Biochemist: What is the target, and where does the binder sit?

Structural biologist: It is a polymerase beta nucleotidyltransferase domain-containing protein from Desulfurobacteriaceae, possibly just one domain of it. A nanobody sits against helical segments and an adjoining loop. The structures and outcomes all come from prediction, with no binding measured.

Biochemist: The target sequence is: MPLDLSIDREKEERFLEELRRIVLDLLNGKDCKVFLFGSRARGDYRRSSDADIAVEGLSEEEFKRFKRSLDELVEESFIPFTVDVVDLSRASDSLKEVVLKEGIEWK

The starting nanobody, numbered sequentially along its chain, is: QVQLVESGGGLVQPGGRLRLSCAASGFTLIIIIMQWYRQSPGTERELVAAIGLSGDLTDYGDSVKGRFTISRDNAKTTVYLEMNSLKPEDTATYYCSAKLIRREYWGRGTQVTVSS

Predicted starting complex, target first:
């Protein structure tokens, strides 16, 4: 898929790094793994594309708290796109396969 | 106890430069956005600059773009404002603020006066 030339790729990478720093701070001290996947991991995203985050190794309660905190922080941040978070520990085999194939490990 | 302490203000001639610092202490939560605002007598407080957690995302008021630079040092929990090519209209009290999940905190301000 060709790049969307209306996108400032340098600025989009700065937004993604901001997201990564927020996620890592929220999960500091947790024994878990975090992956970026989807179009932003593949590099074929559009300006309107979500950022897709997968987390493995949290309890269901820990994941719910993480998701709530992340949603609040992203809303108050400079990040202009929606962030989708999935609980990889409880995900379908097909989603696990996608993350394995294309995921970029953040933690 | 939570504190924001600004420093580095003063009297400077037009065309001069100053560097403001804002040291944050007593915070136990991550500080998503650190900001500088300014206010002159009889005016509303206006955004000067803002910086995100990574240090790479910044925003500036139109009147200061290209002259002022915001930066942060997360290890010291400190934000800086490098002010160059100062003009008389930059005269104001400069306030530091820190934005957390549910709260915004403010310093007491530091005076910058640009005059011959």
């Amino acid at each position: 898929m060709p790049l969307d030339l209306s996108i400032d790729r340098e600025k989009e990478e700065r937004f993604l790094e901001e997201l990564r720093r927020i996620v890592l701070d929220l999960l500091n001290g947790k024994d878990c793994k975090v992956f970026l996947f989807g179009s932003r991991a593949r590099g074929d995203y559009r300006r309107s594309s979500d950022a897709d985050i997968a987390v493995e190794g949290l309890s269901e309660e820990e994941f719910k708290r993480f998701k709530r905190s992340l949603d609040e922080l992203v809303e108050e941040s400079f990040i202009p796109f929606t962030v989708d978070v999935v609980d990889l520990s409880r995900a379908s085999d097909s989603l696990k396969e996608v993350v394995l194939k294309e995921g970029i490990e953040w933690k | 106890q939570v504190q924001l302490v600004e420093s580095g203000g003063g009297l400077v001639q037009p065309g001069g430069r100053l560097r403001l610092s804002c040291a944050a202490s007593g915070f136990t939560l991550i500080i998503i956005i650190m900001q500088w605002y300014r206010q002159s007598p009889g005016t509303e407080r206006e955004l000067v600059a803002a910086i995100g957690l990574s240090g790479d995302l910044t925003d500036y008021g139109d009147s200061v773009k290209g002259r002022f630079t915001i930066s942060r040092d997360n290890a010291k929990t400190t934000v800086y404002l490098e002010m160059n090519s100062l003009k008389p209209e930059d005269t104001a009290t400069y306030y530091c603020s820190a934005k957390l999940i549910r709260r915004e905190y403010w310093g007491r301000g530091t005076q910058v006066t640009v005059s011959s």

Each trial is compared with the parent sequence, the best design so far. What does G52M do in the nanobody's CDR2?

Structural biologist: G52 only grazes the target's E18 and F78. The variant comes out far behind in the prediction, with no reliable binding pose. Glycine has no side chain, so there may be no room for methionine.

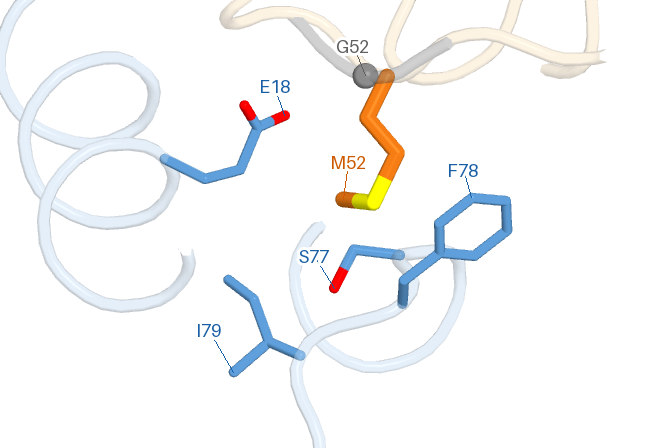
G52M near target E18, S77, F78 and I79, with the old side chain gray, the new one orange and target residues blue. Throughout, dashed lines are the polar contacts of just the one model drawn; a bond that most other predictions lack is treated as absent in the text.

Biochemist: And I51E, next door?

Structural biologist: Binder I51 brushes target F78. The predicted effect is strongly negative, and the placement becomes uncertain. So light a contact hardly explains that; the isoleucine may support the nanobody's own fold, where a charge would be costly.

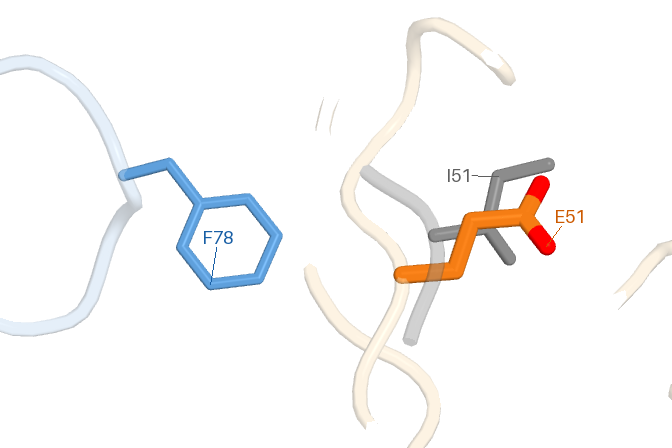
I51E with target F78.

Biochemist: What about K99R in CDR3?

Structural biologist: The lysine lightly touches target E76. The predicted effect is neutral, and the parent sequence stays. Arginine keeps both the positive charge and the glancing contact, apparently adding nothing.

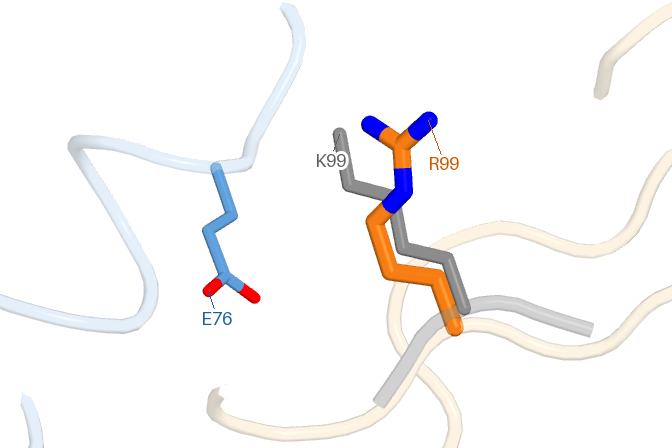
K99R with target E76.

Biochemist: How does I33Y fare in CDR1?

Structural biologist: I33 rests against S77 in the target's loop. Tyrosine comes out well behind in the prediction, leaving no dependable pose. Its long, rigid ring probably cannot fit where the compact isoleucine does.

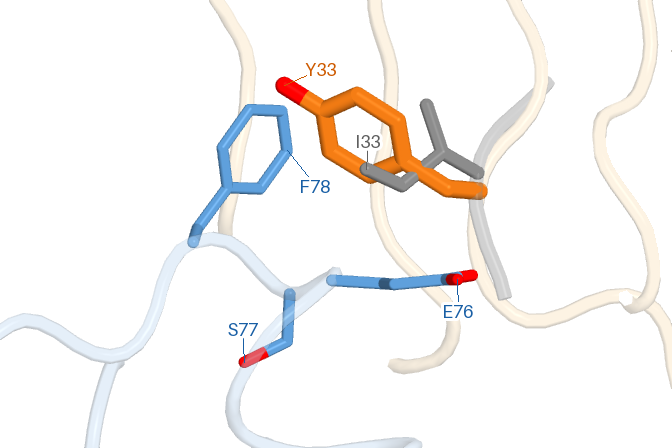
I33Y laid onto the parent pose, with target E76, S77 and F78.

Biochemist: What happens with L57D and I101V together?

Structural biologist: In CDR2, L57 lies against target R14, F15, E18 and F78; in CDR3, I101 meets E72 and L73. The pair has a large negative predicted effect, and the complex is no longer confidently modelled. One substitution adds charge and the other trims a hydrophobic side chain, but this trial cannot separate them.

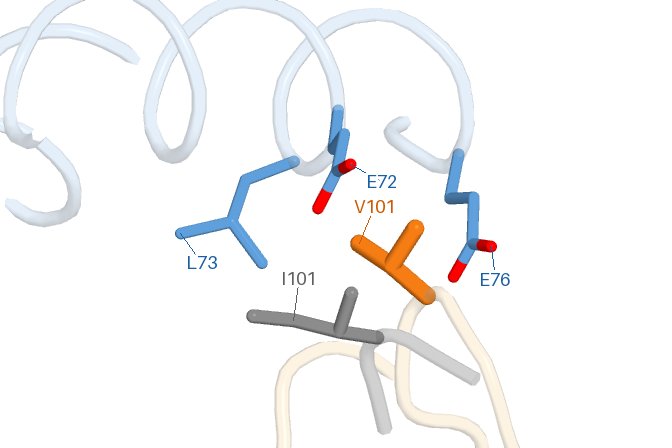
I101V laid onto the parent pose, with target E72, L73 and E76.

Biochemist: And I30L in CDR1?

Structural biologist: I30 contacts target D25 and L73. The variant comes out level in the prediction and is not kept. Leucine retains D25 but loses L73, suggesting some latitude in the shape of this hydrophobic side chain.

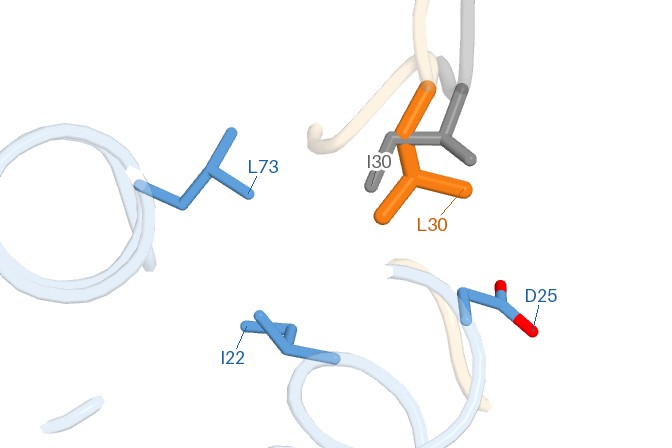
I30L with target I22, D25 and L73.

Biochemist: What does S54I do in CDR2?

Structural biologist: S54 sits against target E18 and hydrogen-bonds to it, through both backbone and side chain. The predicted effect is negative, with no trustworthy pose. Isoleucine removes the hydroxyl and adds bulk, and either could disturb that polar pairing.

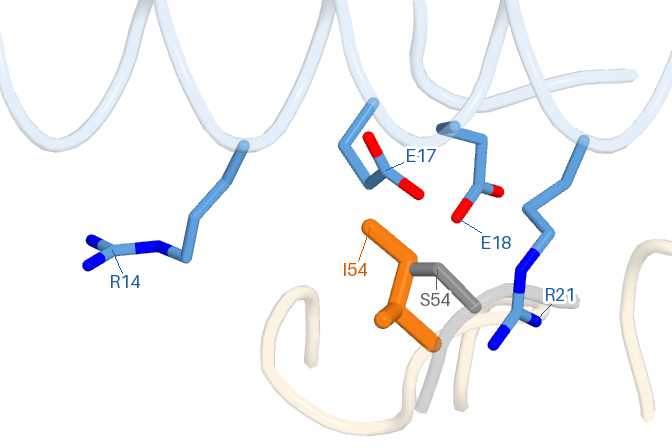
S54I with target R14, E17, E18 and R21.

Biochemist: What about L57D alone?

Structural biologist: It replaces the leucine lying on target R14, F15, E18 and F78. It comes out far behind in the prediction, again without a settled pose. A carboxylate probably suits neither the phenylalanines nor the acidic E18. This substitution suffices to explain the earlier pair's result, leaving I101V's own effect unknown.

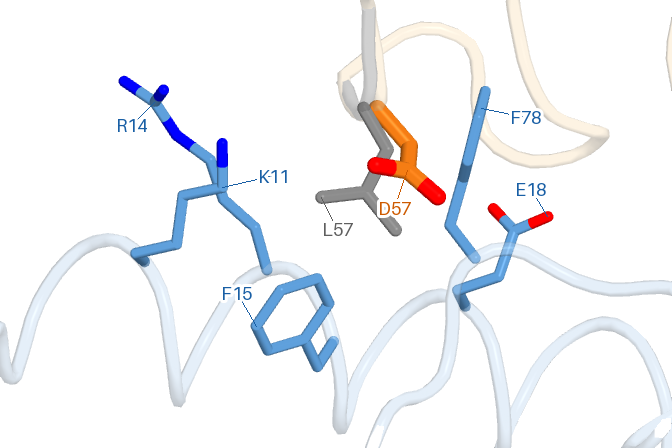
L57D laid onto the parent pose, with target K11, R14, F15, E18 and F78.

Biochemist: And A50L with I101N?

Structural biologist: Binder A50 skims target F78, while I101 leans on E72 and L73. Together they come out behind in the prediction, and the docking is unresolved. Leucine might crowd F78, or asparagine might be too polar for L73; neither is isolated.

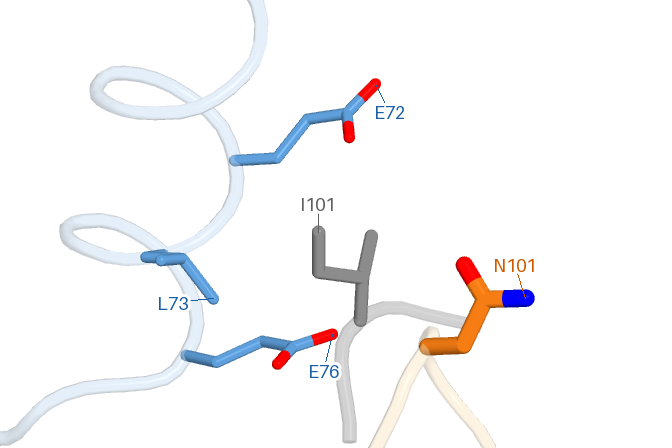
I101N with target E72, L73 and E76.

Biochemist: How does position 52 respond to G52N?

Structural biologist: The glycine is just within reach of target E18 and F78. The predicted effect is heavily negative, and no clear pose emerges. Since polar asparagine fares like nonpolar methionine, the likely requirement is glycine's small size or backbone freedom.

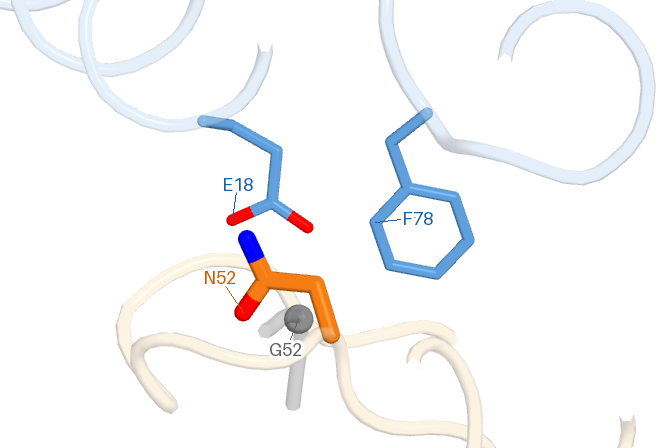
G52N with target E18 and F78.

Biochemist: What of I51P with D59Y?

Structural biologist: In CDR2, I51 has its faint contact with target F78, and D59 has no consistent partner on the target. The variant falls far behind in the prediction and cannot be placed reliably. Those contacts explain little. Proline could distort the strand, but the tyrosine may also contribute.

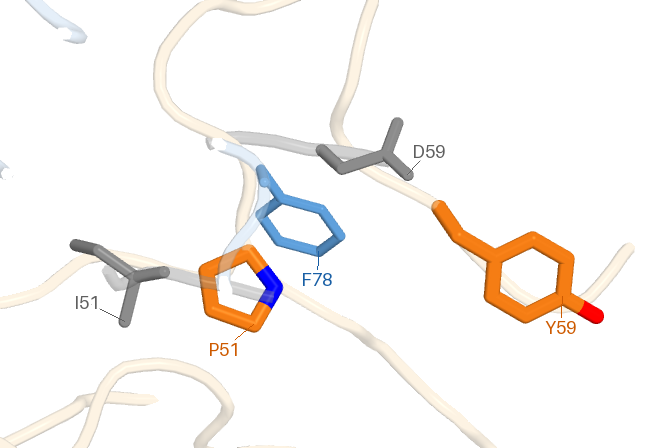
I51P and D59Y with target F78.

Biochemist: And I32W with L57F?

Structural biologist: I32 in CDR1 nestles against target I22, L73 and S77, and L57 covers R14, F15, E18 and F78. The predicted effect is sharply negative, with no convincing pose. Both substitutions stay hydrophobic but grow larger, so crowding at either position is plausible.

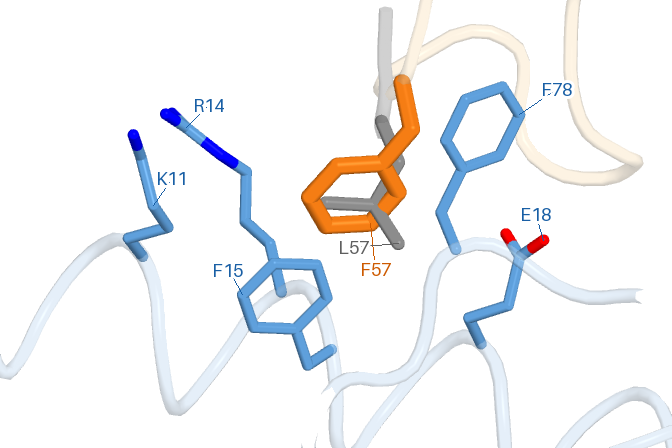
L57F with target K11, R14, F15, E18 and F78.

Biochemist: What does L53F do in CDR2?

Structural biologist: L53 lies on target R21 and I22, with a backbone hydrogen bond to E18. Phenylalanine comes out ahead in the prediction and enters the parent sequence. It keeps those contacts and reaches D25, while binder I30 gains contact with I22. The ring seems to cover more of the helix, with I22 and the nonpolar stretch of R21 as a suitable bed.

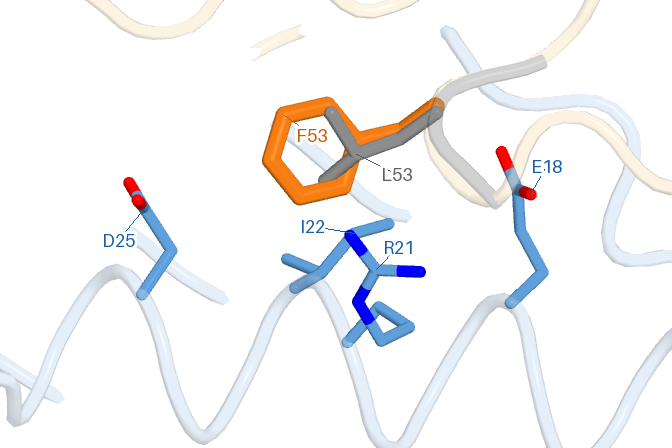
L53F with target E18, R21, I22 and D25.

Biochemist: On that parent sequence, what about S54R?

Structural biologist: S54 now touches target E17 as well as E18, still hydrogen-bonding to E18. Arginine's predicted effect is strongly negative, and the binding arrangement is uncertain. Although its charge complements the glutamates, it is probably too long to replace serine's close-range bond.

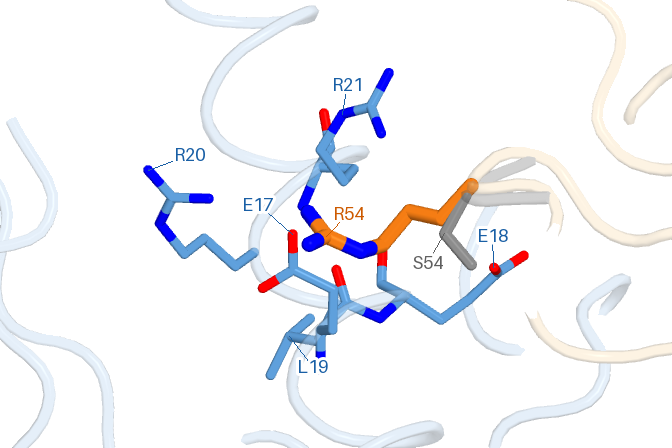
S54R laid onto the parent pose, with target E17, E18, L19, R20 and R21.

Biochemist: And I33P with R102N?

Structural biologist: In this parent model, I33 rests on target F78, and R102 in CDR3 forms a salt bridge with E72. The pair comes out a long way behind in the prediction, lacking a credible pose. Proline could bend CDR1 and asparagine gives up the charge, but their shares are unknown.

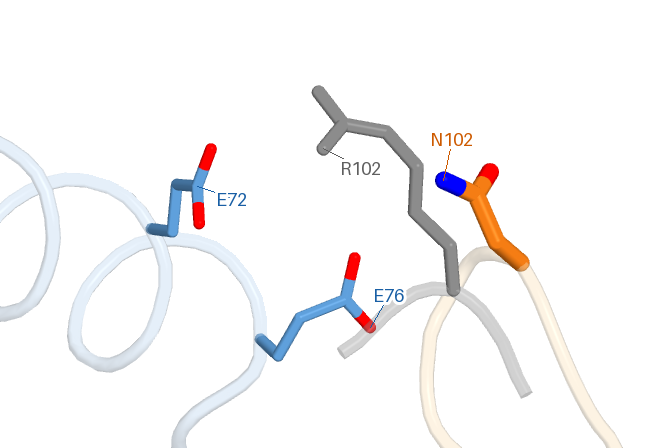
R102N laid onto the parent pose, with target E72 and E76.

Biochemist: What happens with L100T in CDR3?

Structural biologist: L100 only just reaches target E76. The predicted effect is positive, so T100 is carried forward. Threonine makes no lasting target contact; meanwhile binder I32 picks up E76, and I30 lets go of I22. These contacts offer no clear explanation, though the smaller, more polar residue may let the loop settle differently.

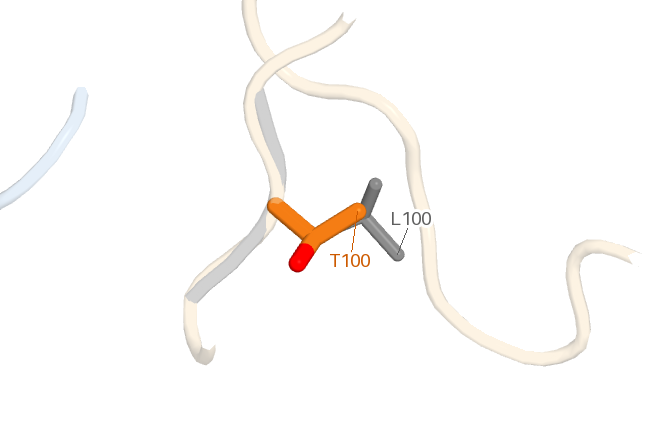
L100T, with no target residue near enough to be drawn.

Biochemist: How about S54E?

Structural biologist: Here the serine contacts target E17, E18 and R21, keeping its E18 hydrogen bonds and adding a backbone bond to R21. Glutamate comes out far behind in the prediction, with no secure pose. Repulsion from the target's glutamates may contribute, but hydrophobic, positive and negative replacements all lose ground, pointing to serine's size and hydroxyl.

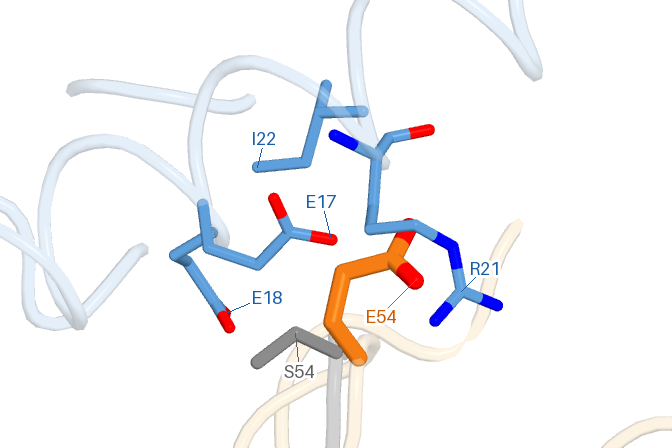
S54E laid onto the parent pose, with target E17, E18, R21 and I22.

Biochemist: And L57V with R102G?

Structural biologist: L57 still lies against target R14, F15, E18 and F78, while R102 has no persistent target contact in this parent model. The pair comes out ahead in the prediction, and both join the parent sequence. V57 retains R14, F15 and F78 but loses E18. G102 grazes E76, which binder I32 releases. Valine preserves hydrophobic character and glycine may relax CDR3, but neither can take the credit alone. The earlier salt bridge appears dispensable.

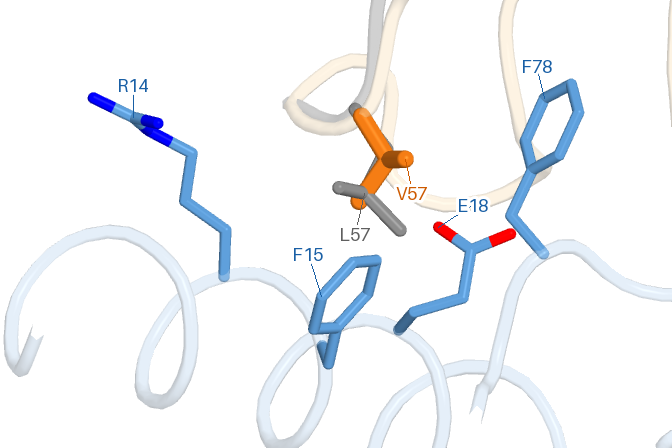
L57V with target R14, F15, E18 and F78.

Biochemist: What does D56L do in CDR2?

Structural biologist: D56 rests against target R14. The predicted effect is positive, and leucine is kept. It holds R14 and adds E17, while binder V57 regains E18. Leucine probably lies along the nonpolar stems of those charged side chains, and it also removes a negative charge near the target's glutamates.

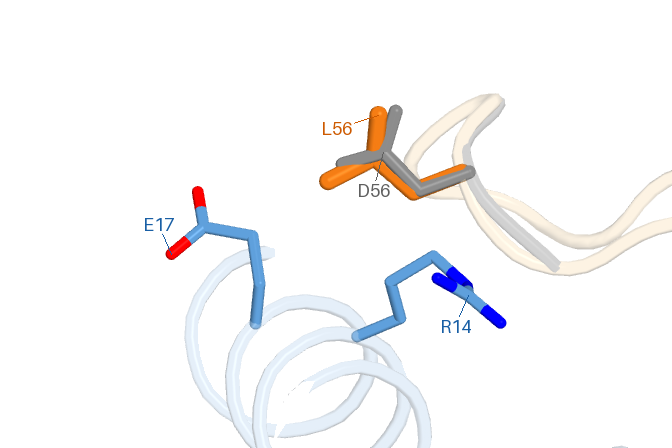
D56L with target R14 and E17.

Biochemist: Which design is best overall?

Structural biologist: The one carrying L53F, D56L, L57V, L100T and R102G. It comes out far ahead of the start in the prediction, with a confidently modelled interface.

Its sequence is: QVQLVESGGGLVQPGGRLRLSCAASGFTLIIIIMQWYRQSPGTERELVAAIGFSGLVTDYGDSVKGRFTISRDNAKTTVYLEMNSLKPEDTATYYCSAKTIGREYWGRGTQVTVSS

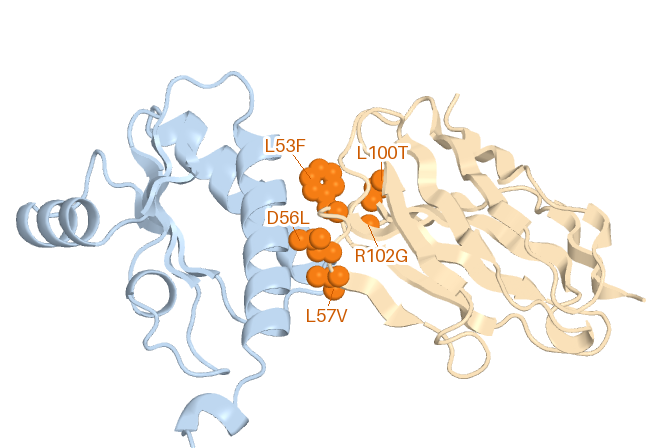
The whole final complex, with the target pale blue, the binder pale orange and side chains that differ from the start as orange spheres.

Biochemist: So what does this target want from a binder?

Structural biologist: The predictions favor hydrophobic coverage around a small polar anchor. That anchor is binder S54, hydrogen-bonded to target E18 and R21. Beside it, they favor an aromatic ring at 53 over R21, I22 and D25, leucine at 56 along R14 and E17, and a compact aliphatic residue at 57 against F15 and F78.

Binder isoleucines carry much of the rest: I30 on D25, L26 and L73, I32 on I22, L73 and S77, I33 on S77 and F78, and I101 on E72 and L73. A50 also rests on F78. Threonine at 100 is favored, and glycine at 102 is supported only together with V57.

The predictions argue against replacing G52 or S54, putting acids at 51 or 57, and placing tyrosine at 33. Prolines at 33 or 51 and large rings at 32 or 57 are suspect, though seen only in paired substitutions. Even on this highly charged surface, the modelled fit seems to depend more on size and nonpolar contact than on pairing opposite charges.